Designing a nanobody against ribosomal protein bL21

The target is large ribosomal subunit protein bL21 from Fokinia: MFAVISEGAKQYLVSLGSVIKIERVNQNVGEKFECSNVIICSDGNESSMRKGKVVCEVTEHAKDDKILIFKKRRRHTYRRLRGHRQCVSFVKVVDIVLH

The starting nanobody, numbered sequentially rather than by an antibody scheme: QVQLQESGGGLVQAGGSLRLSCAASERTDSINMMGWFRQGPGKEREFAAAIFLIGDMPYYADSVKGRFTISRDNDKNTVYLQMNSLKPDDTAVYYCAAGSTLNIDEIKYEEMYDYWGQGTQVTVSS

The predicted pose of the binder on its target:
Amino acid sequence: MFAVISEGAKQYLVSLGSVIKIERVNQNVGEKFECSNVIICSDGNESSMRKGKVVCEVTEHAKDDKILIFKKRRRHTYRRLRGHRQCVSFVKVVDIVLH
Amino acid sequence: QVQLQESGGGLVQAGGSLRLSCAASERTDSINMMGWFRQGPGKEREFAAAIFLIGDMPYYADSVKGRFTISRDNDKNTVYLQMNSLKPDDTAVYYCAAGSTLNIDEIKYEEMYDYWGQGTQVTVSS
């Protein structure tokens, strides 16, 4: 069983127990929340993909470096951005419910 | 340390088929995806295909979509690339790679892959 979710304009492929790094959420460590944009869920046999819910639990809030793969044409911009840390949350997928 | 070993490369006429294999030396607990990159003569290495271990979800570069199929044997740490309808432009060294990202938008970037094979030559003659 797995899901594709969208957080912060990025898409993630997750299953139960997956941990992903996303933009900082308002929930405290240990709190659960429903992912706002579930693109698709599957039970592993994929003749049709379905809607569903994905529940995440915040495991950590942190600051992290900006993701380097979002490249711009100007090299100096990338060097300056490497020193800027983004507010992020690590979240664990604790439930996937197929509709 | 995970080691990746490619096989199945060779010479084939245009329109033909080849199947590449990539065997990982151990179970891939820290690896969430495996894929193939290729480097043609005088070109930069480019993404061809990847498969997420979650759900065996495949993703392809536009240049190979519909002609190549990536698959995985769940029991054998092995990924396959079935290449059909081969064209001379498919001539390249094909590299197997493995990485840990769960972000679908990142699979095309070499920086997301921690382990690399030595490459296998595929040559498509006219």

Every structure and effect on binding described here comes from computation, not experiment.

1. Problem: The edit is F to T at position 52, in the binder's CDR2, where F52 rests against target L13. Is this mutant predicted to bind more strongly than the parent sequence, or more weakly? Solution: More weakly. T52 still reaches L13, but binder I54 loses target V14 and binder I104 loses L13. The large ring probably supports a hydrophobic cluster that small, polar threonine cannot maintain.

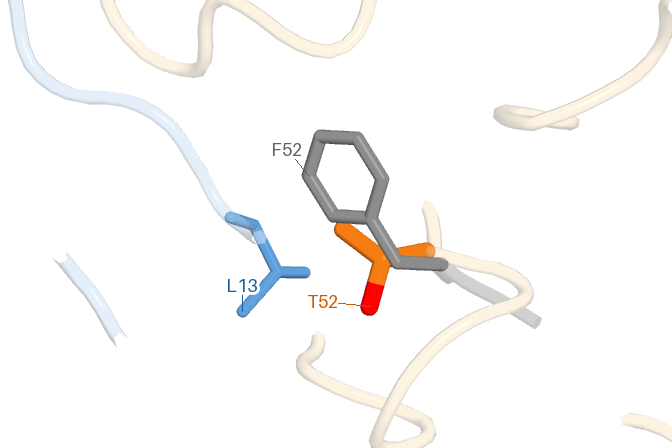
F to T at position 52 beside target L13, with the old side chain gray, the new one orange and target residues blue. These views use one predicted model apiece and draw its polar contacts as dashes; some don't hold up in repeat predictions, and the text doesn't count them.

2. Problem: Binder G55, in CDR2, only grazes target F2. What happens to predicted binding with G to E at position 55? Solution: It improves. E55 packs against F2, the binder shifts, and its I54 leaves F2. Glutamate's methylene groups plausibly give the ring a surface that glycine lacks. E55 joins the parent sequence.

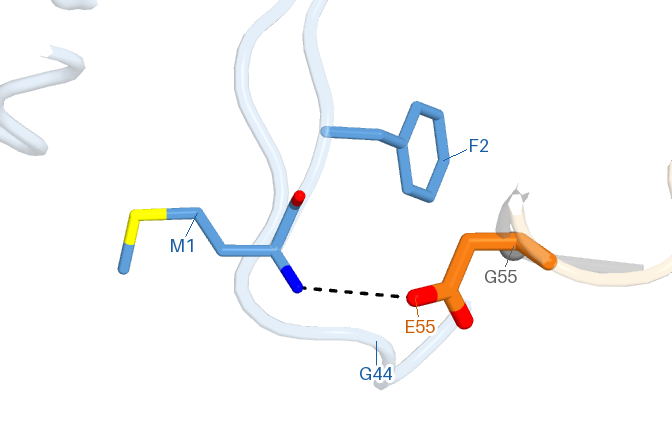
G to E at position 55, with target M1, F2 and G44.

3. Problem: Binder L102, in CDR3, forms a backbone-to-backbone hydrogen bond with target L13 and packs against I20. Is L to H at position 102 bad news for predicted binding? Solution: No, it is neutral. H102 keeps these contacts and adds a side-chain hydrogen bond to the L13 backbone. The pose shifts: binder E55 gains target L13 and S15, and I104 gains V4, while I54 loses L13, V14 and S15. Gains and losses may cancel, and the parent sequence keeps L102.

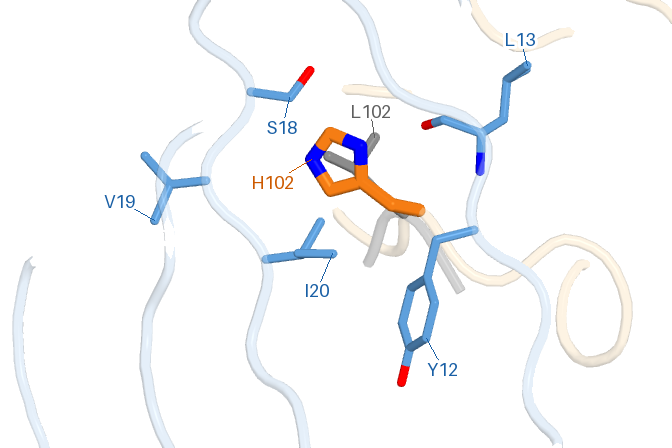
L to H at position 102, with target Y12, L13, S18, V19 and I20.

4. Problem: Binder I104, in CDR3, lies against target Q11 and L13 and hydrogen-bonds to Q11, backbone to backbone. True or false: I to L at position 104 changes predicted binding very little. Solution: False; it deteriorates. L104 has the same partners, so the contacts do not explain the drop. Isoleucine's beta-branched shape may better suit an extended backbone beside a target strand.

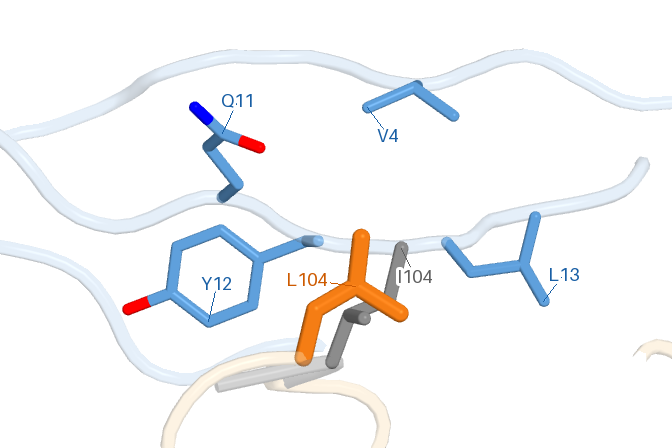
I to L at position 104, with target V4, Q11, Y12 and L13.

5. Problem: Binder L102 pairs with the backbone of target L13 and touches I20. Is the predicted effect of L to M at position 102 enhancing, neutral or detrimental? Solution: Strongly detrimental. The mutant cannot be placed reliably on the target, so its contacts are unknown. Methionine is also hydrophobic, but its longer, more flexible chain may fit less well here.

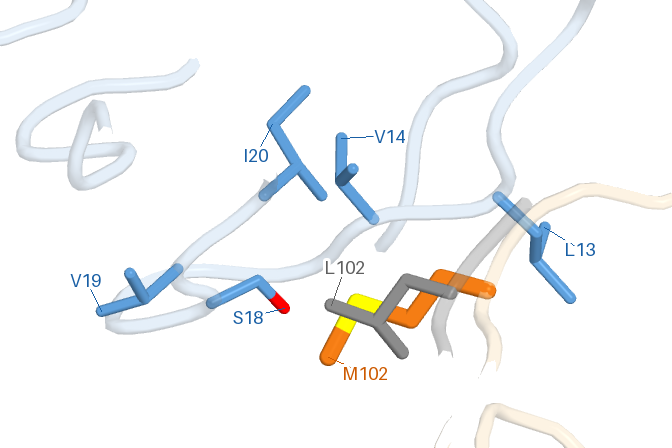
L to M at position 102, with target L13, V14, S18, V19 and I20.

6. Problem: The ring of binder F52 sits against target L13. Is the mutant with F to S at position 52 a stronger binder in the model? Solution: No, it is predicted to be far weaker, and no dependable binding arrangement emerges. Serine offers even less nonpolar surface than threonine, which suggests that this position needs hydrophobic bulk.

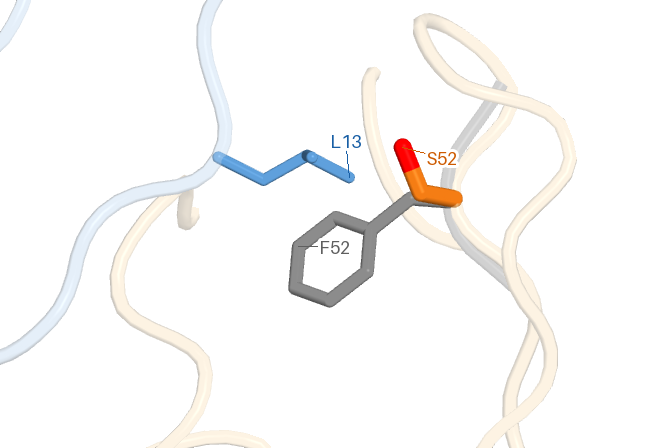
F to S at position 52, overlaid on the parent sequence's pose, with target L13.

7. Problem: Binder L102 contacts target I20 and makes a main-chain hydrogen bond with L13. Which better describes the mutant with L to P at position 102: a stronger predicted binder than the parent sequence, or a weaker one? Solution: A much weaker one, with an uncertain placement. Proline has no backbone NH and restricts the chain's shape, either of which could disrupt pairing with the target strand.

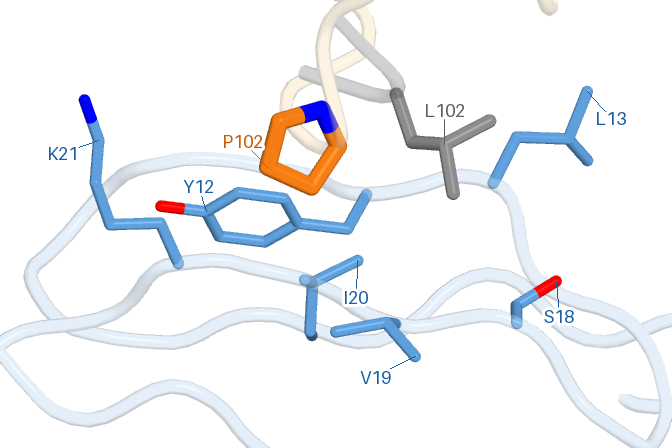
L to P at position 102, overlaid on the parent sequence's pose, with target Y12, L13, S18, V19, I20 and K21.

8. Problem: Binder Y109, in CDR3, has no consistent contact with the target. What happens to predicted binding with Y to M at position 109? Solution: It gets far weaker, and the model finds no convincing complex. Direct contacts do not account for this. The tyrosine may help hold CDR3 in its binding shape.

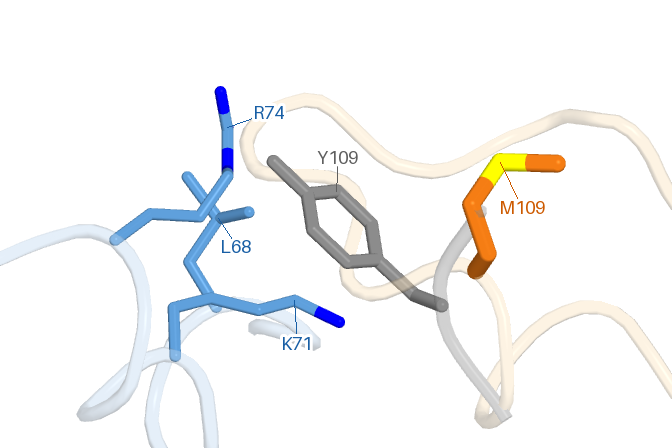
Y to M at position 109, overlaid on the parent sequence's pose, with target L68, K71 and R74.

9. Problem: Binder N103, in CDR3, leans on target Y12. Is N to V at position 103 bad news for predicted binding? Solution: No, good news: it rises. V103 packs against both K10 and Y12. Binder I104 gains target V4 and Y109 gains I69, though D105 loses its hydrogen bond to the Q11 backbone. Valine favors strand geometry and probably suits the tyrosine ring and lysine's hydrocarbon stem. The parent sequence now carries E55 and V103.

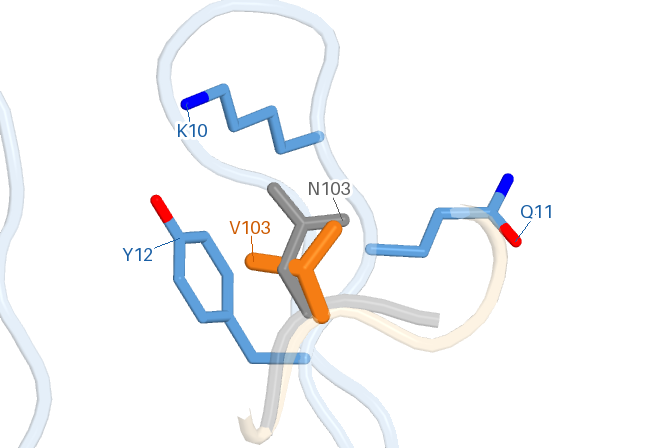
N to V at position 103, with target K10, Q11 and Y12.

10. Problem: Binder Y109 now lies against target I69 and K71. True or false: Y to L at position 109 changes predicted binding very little. Solution: False; it deteriorates sharply, leaving no trustworthy pose. Neither leucine nor methionine substitutes for tyrosine, so its ring or hydroxyl seems to matter, whether for touching the target or shaping CDR3.

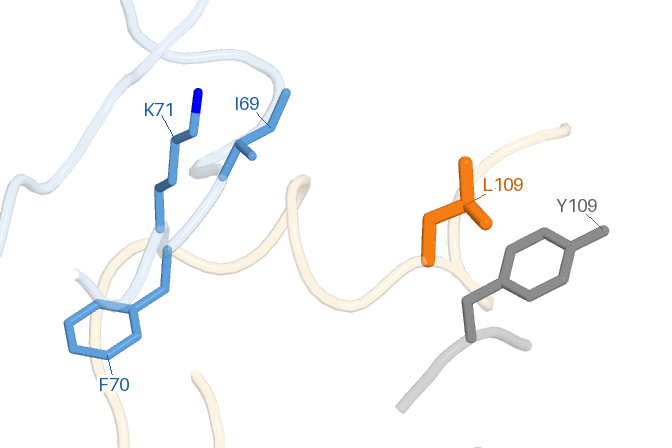
Y to L at position 109, with target I69, F70 and K71.

11. Problem: Binder M57, in CDR2, spans target F2 and L13. Classify the effect of M to V at position 57 on predicted affinity: enhancing, neutral or detrimental? Solution: Detrimental. V57 keeps L13 but loses F2, and binder I104 loses target Y12. Valine is probably too short to cover this hydrophobic patch.

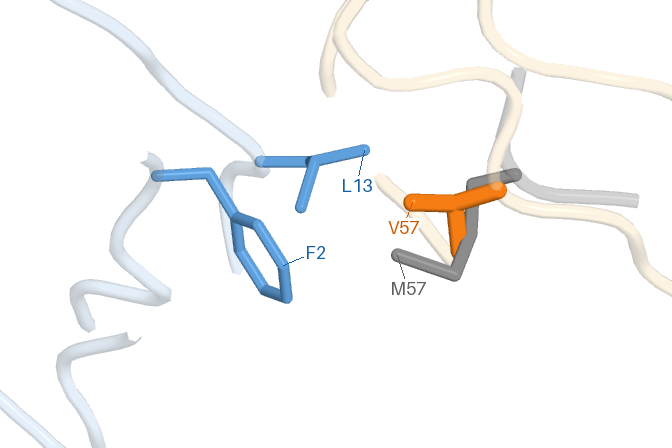
M to V at position 57, with target F2 and L13.

12. Problem: With V103 beside it, binder L102 still bonds to the backbone of target L13 and touches I20. Does L to M at position 102 give a stronger predicted binder? Solution: No, a weaker one, though the drop is smaller than in mutant 5. M102 keeps those contacts and adds S18, while binder I104 loses target Y12. The extra reach apparently does not make up for a poorer fit.

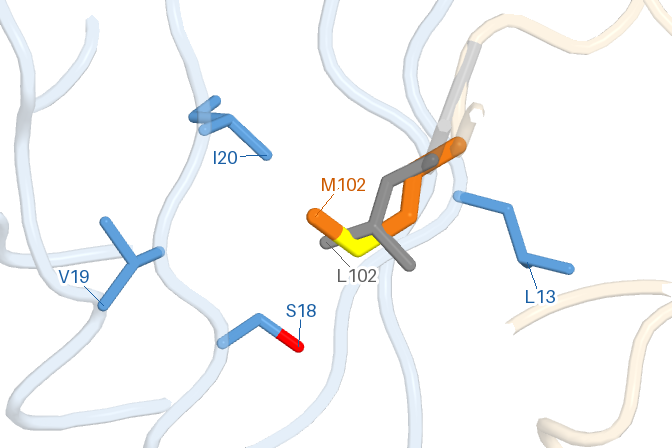
L to M at position 102, with target L13, S18, V19 and I20.

13. Problem: In the same parent sequence, binder L102 meets target I20 and the L13 backbone. Does L to H at position 102 make a stronger or a weaker predicted binder? Solution: A stronger one. H102 retains these contacts, adds S18 and hydrogen-bonds through its side chain to the L13 backbone. Binder E55 trades a hydrogen bond to the target M1 backbone for one to S15 and gains L13, while I54 loses L13 and V14. This edit is neutral in mutant 3, so its benefit seems to depend on V103. H102 is carried forward.

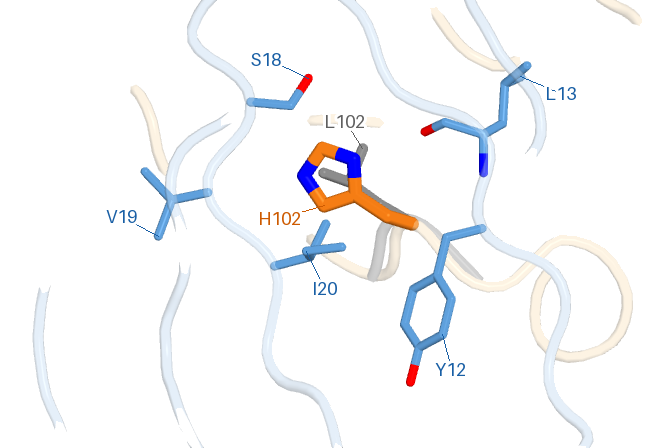
L to H at position 102, with target Y12, L13, S18, V19 and I20.

14. Problem: Binder H102 touches target S18 and I20 and bonds to the L13 backbone through its main chain and side chain. What happens to predicted binding with H to F at position 102? Solution: It weakens. F102 keeps the packing and backbone pairing but cannot form the side-chain hydrogen bond. Binder I54 regains target L13 and V14, while E55 leaves L13 and S15 for the M1 backbone. Histidine's advantage likely lies in its polar nitrogens rather than in simply having a ring.

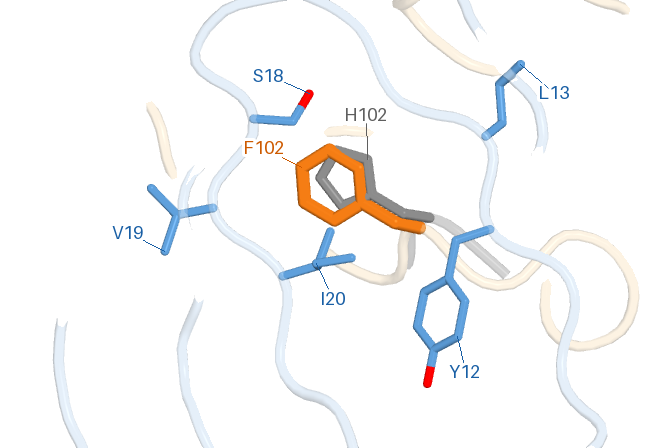
H to F at position 102, with target Y12, L13, S18, V19 and I20.

15. Problem: Binder I54, in CDR2, now only brushes target S15. Is I to F at position 54 bad news for predicted binding? Solution: No, it makes little difference. F54 is just as loosely engaged with S15, so the larger side chain seems to find nothing more to grip. The parent sequence keeps I54.

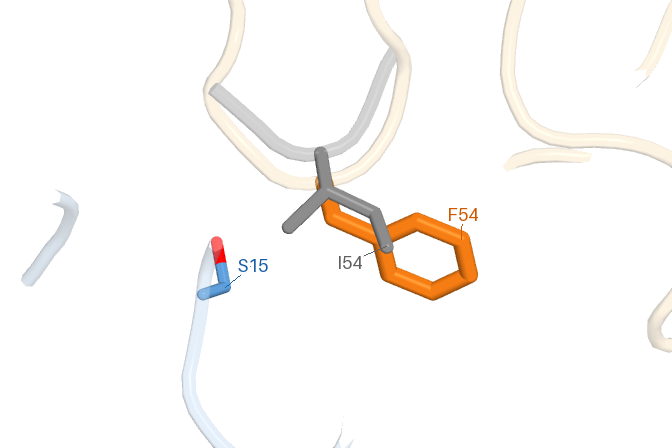
I to F at position 54, with target S15.

16. Problem: Binder E111, in CDR3, makes no lasting contact with the target. True or false: E to P at position 111 changes predicted binding very little. Solution: True. P111 also stays clear of the target, and this part of the loop apparently tolerates both a lost charge and a stiffer backbone. The edit is not retained.

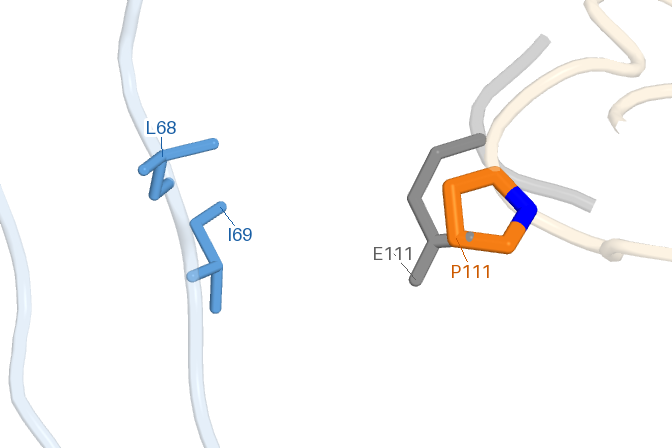
E to P at position 111, with target L68 and I69.

17. Problem: Binder I54 makes only glancing contact with target S15. Is the predicted effect of I to L at position 54 enhancing, neutral or detrimental? Solution: Neutral. L54 also just skims S15. Binder H102 gains a hydrogen bond to the target V19 backbone while M112 loses I69, changes that may offset each other. The parent sequence stays as it is.

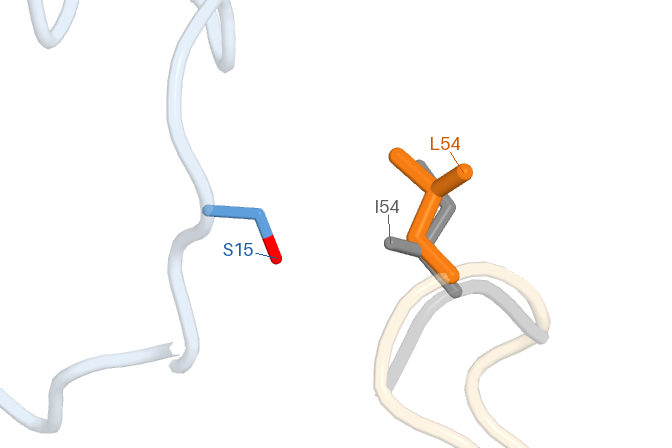
I to L at position 54, with target S15.

The best design combines G to E at position 55, N to V at position 103 and L to H at position 102. It has a confidently modelled interface and is predicted to bind far better than the start: QVQLQESGGGLVQAGGSLRLSCAASERTDSINMMGWFRQGPGKEREFAAAIFLIEDMPYYADSVKGRFTISRDNDKNTVYLQMNSLKPDDTAVYYCAAGSTHVIDEIKYEEMYDYWGQGTQVTVSS

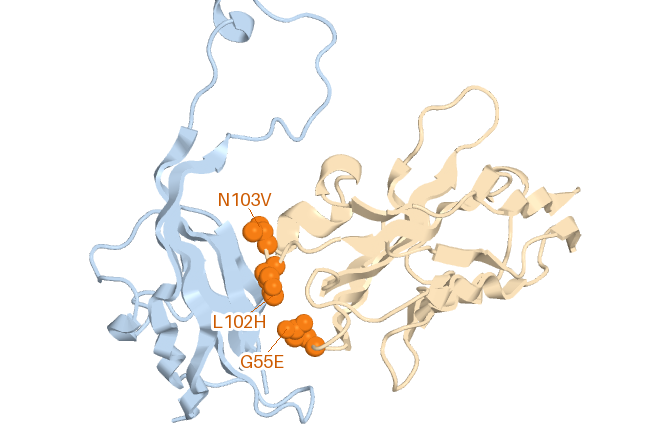
The whole final complex, with the target pale blue, the binder pale orange and side chains that differ from the start as orange spheres.

The predictions favor a binder whose CDR3 pairs with the target strand at Q11 and L13 while CDR2 covers F2 and L13. In CDR3, they favor histidine at 102, which can hydrogen-bond to the target backbone, alongside valine at 103 against target K10 and Y12. Isoleucine at 104 packs against target V4, Q11 and L13, and tyrosine at 109 meets I69. Binder E106 forms a salt bridge with target K10 and, like M112, touches I69, though neither position is tested.

In CDR2, the predictions favor a large hydrophobic ring at 52, methionine's reach at 57, and glutamate at 55, which packs against target F2 and L13 and hydrogen-bonds to S15. Binder positions 54 and 111 tolerate the edits tried, without gain. The predictions disfavor small polar residues at 52, valine at 57, proline, methionine or phenylalanine at 102, leucine at 104, and methionine or leucine at 109.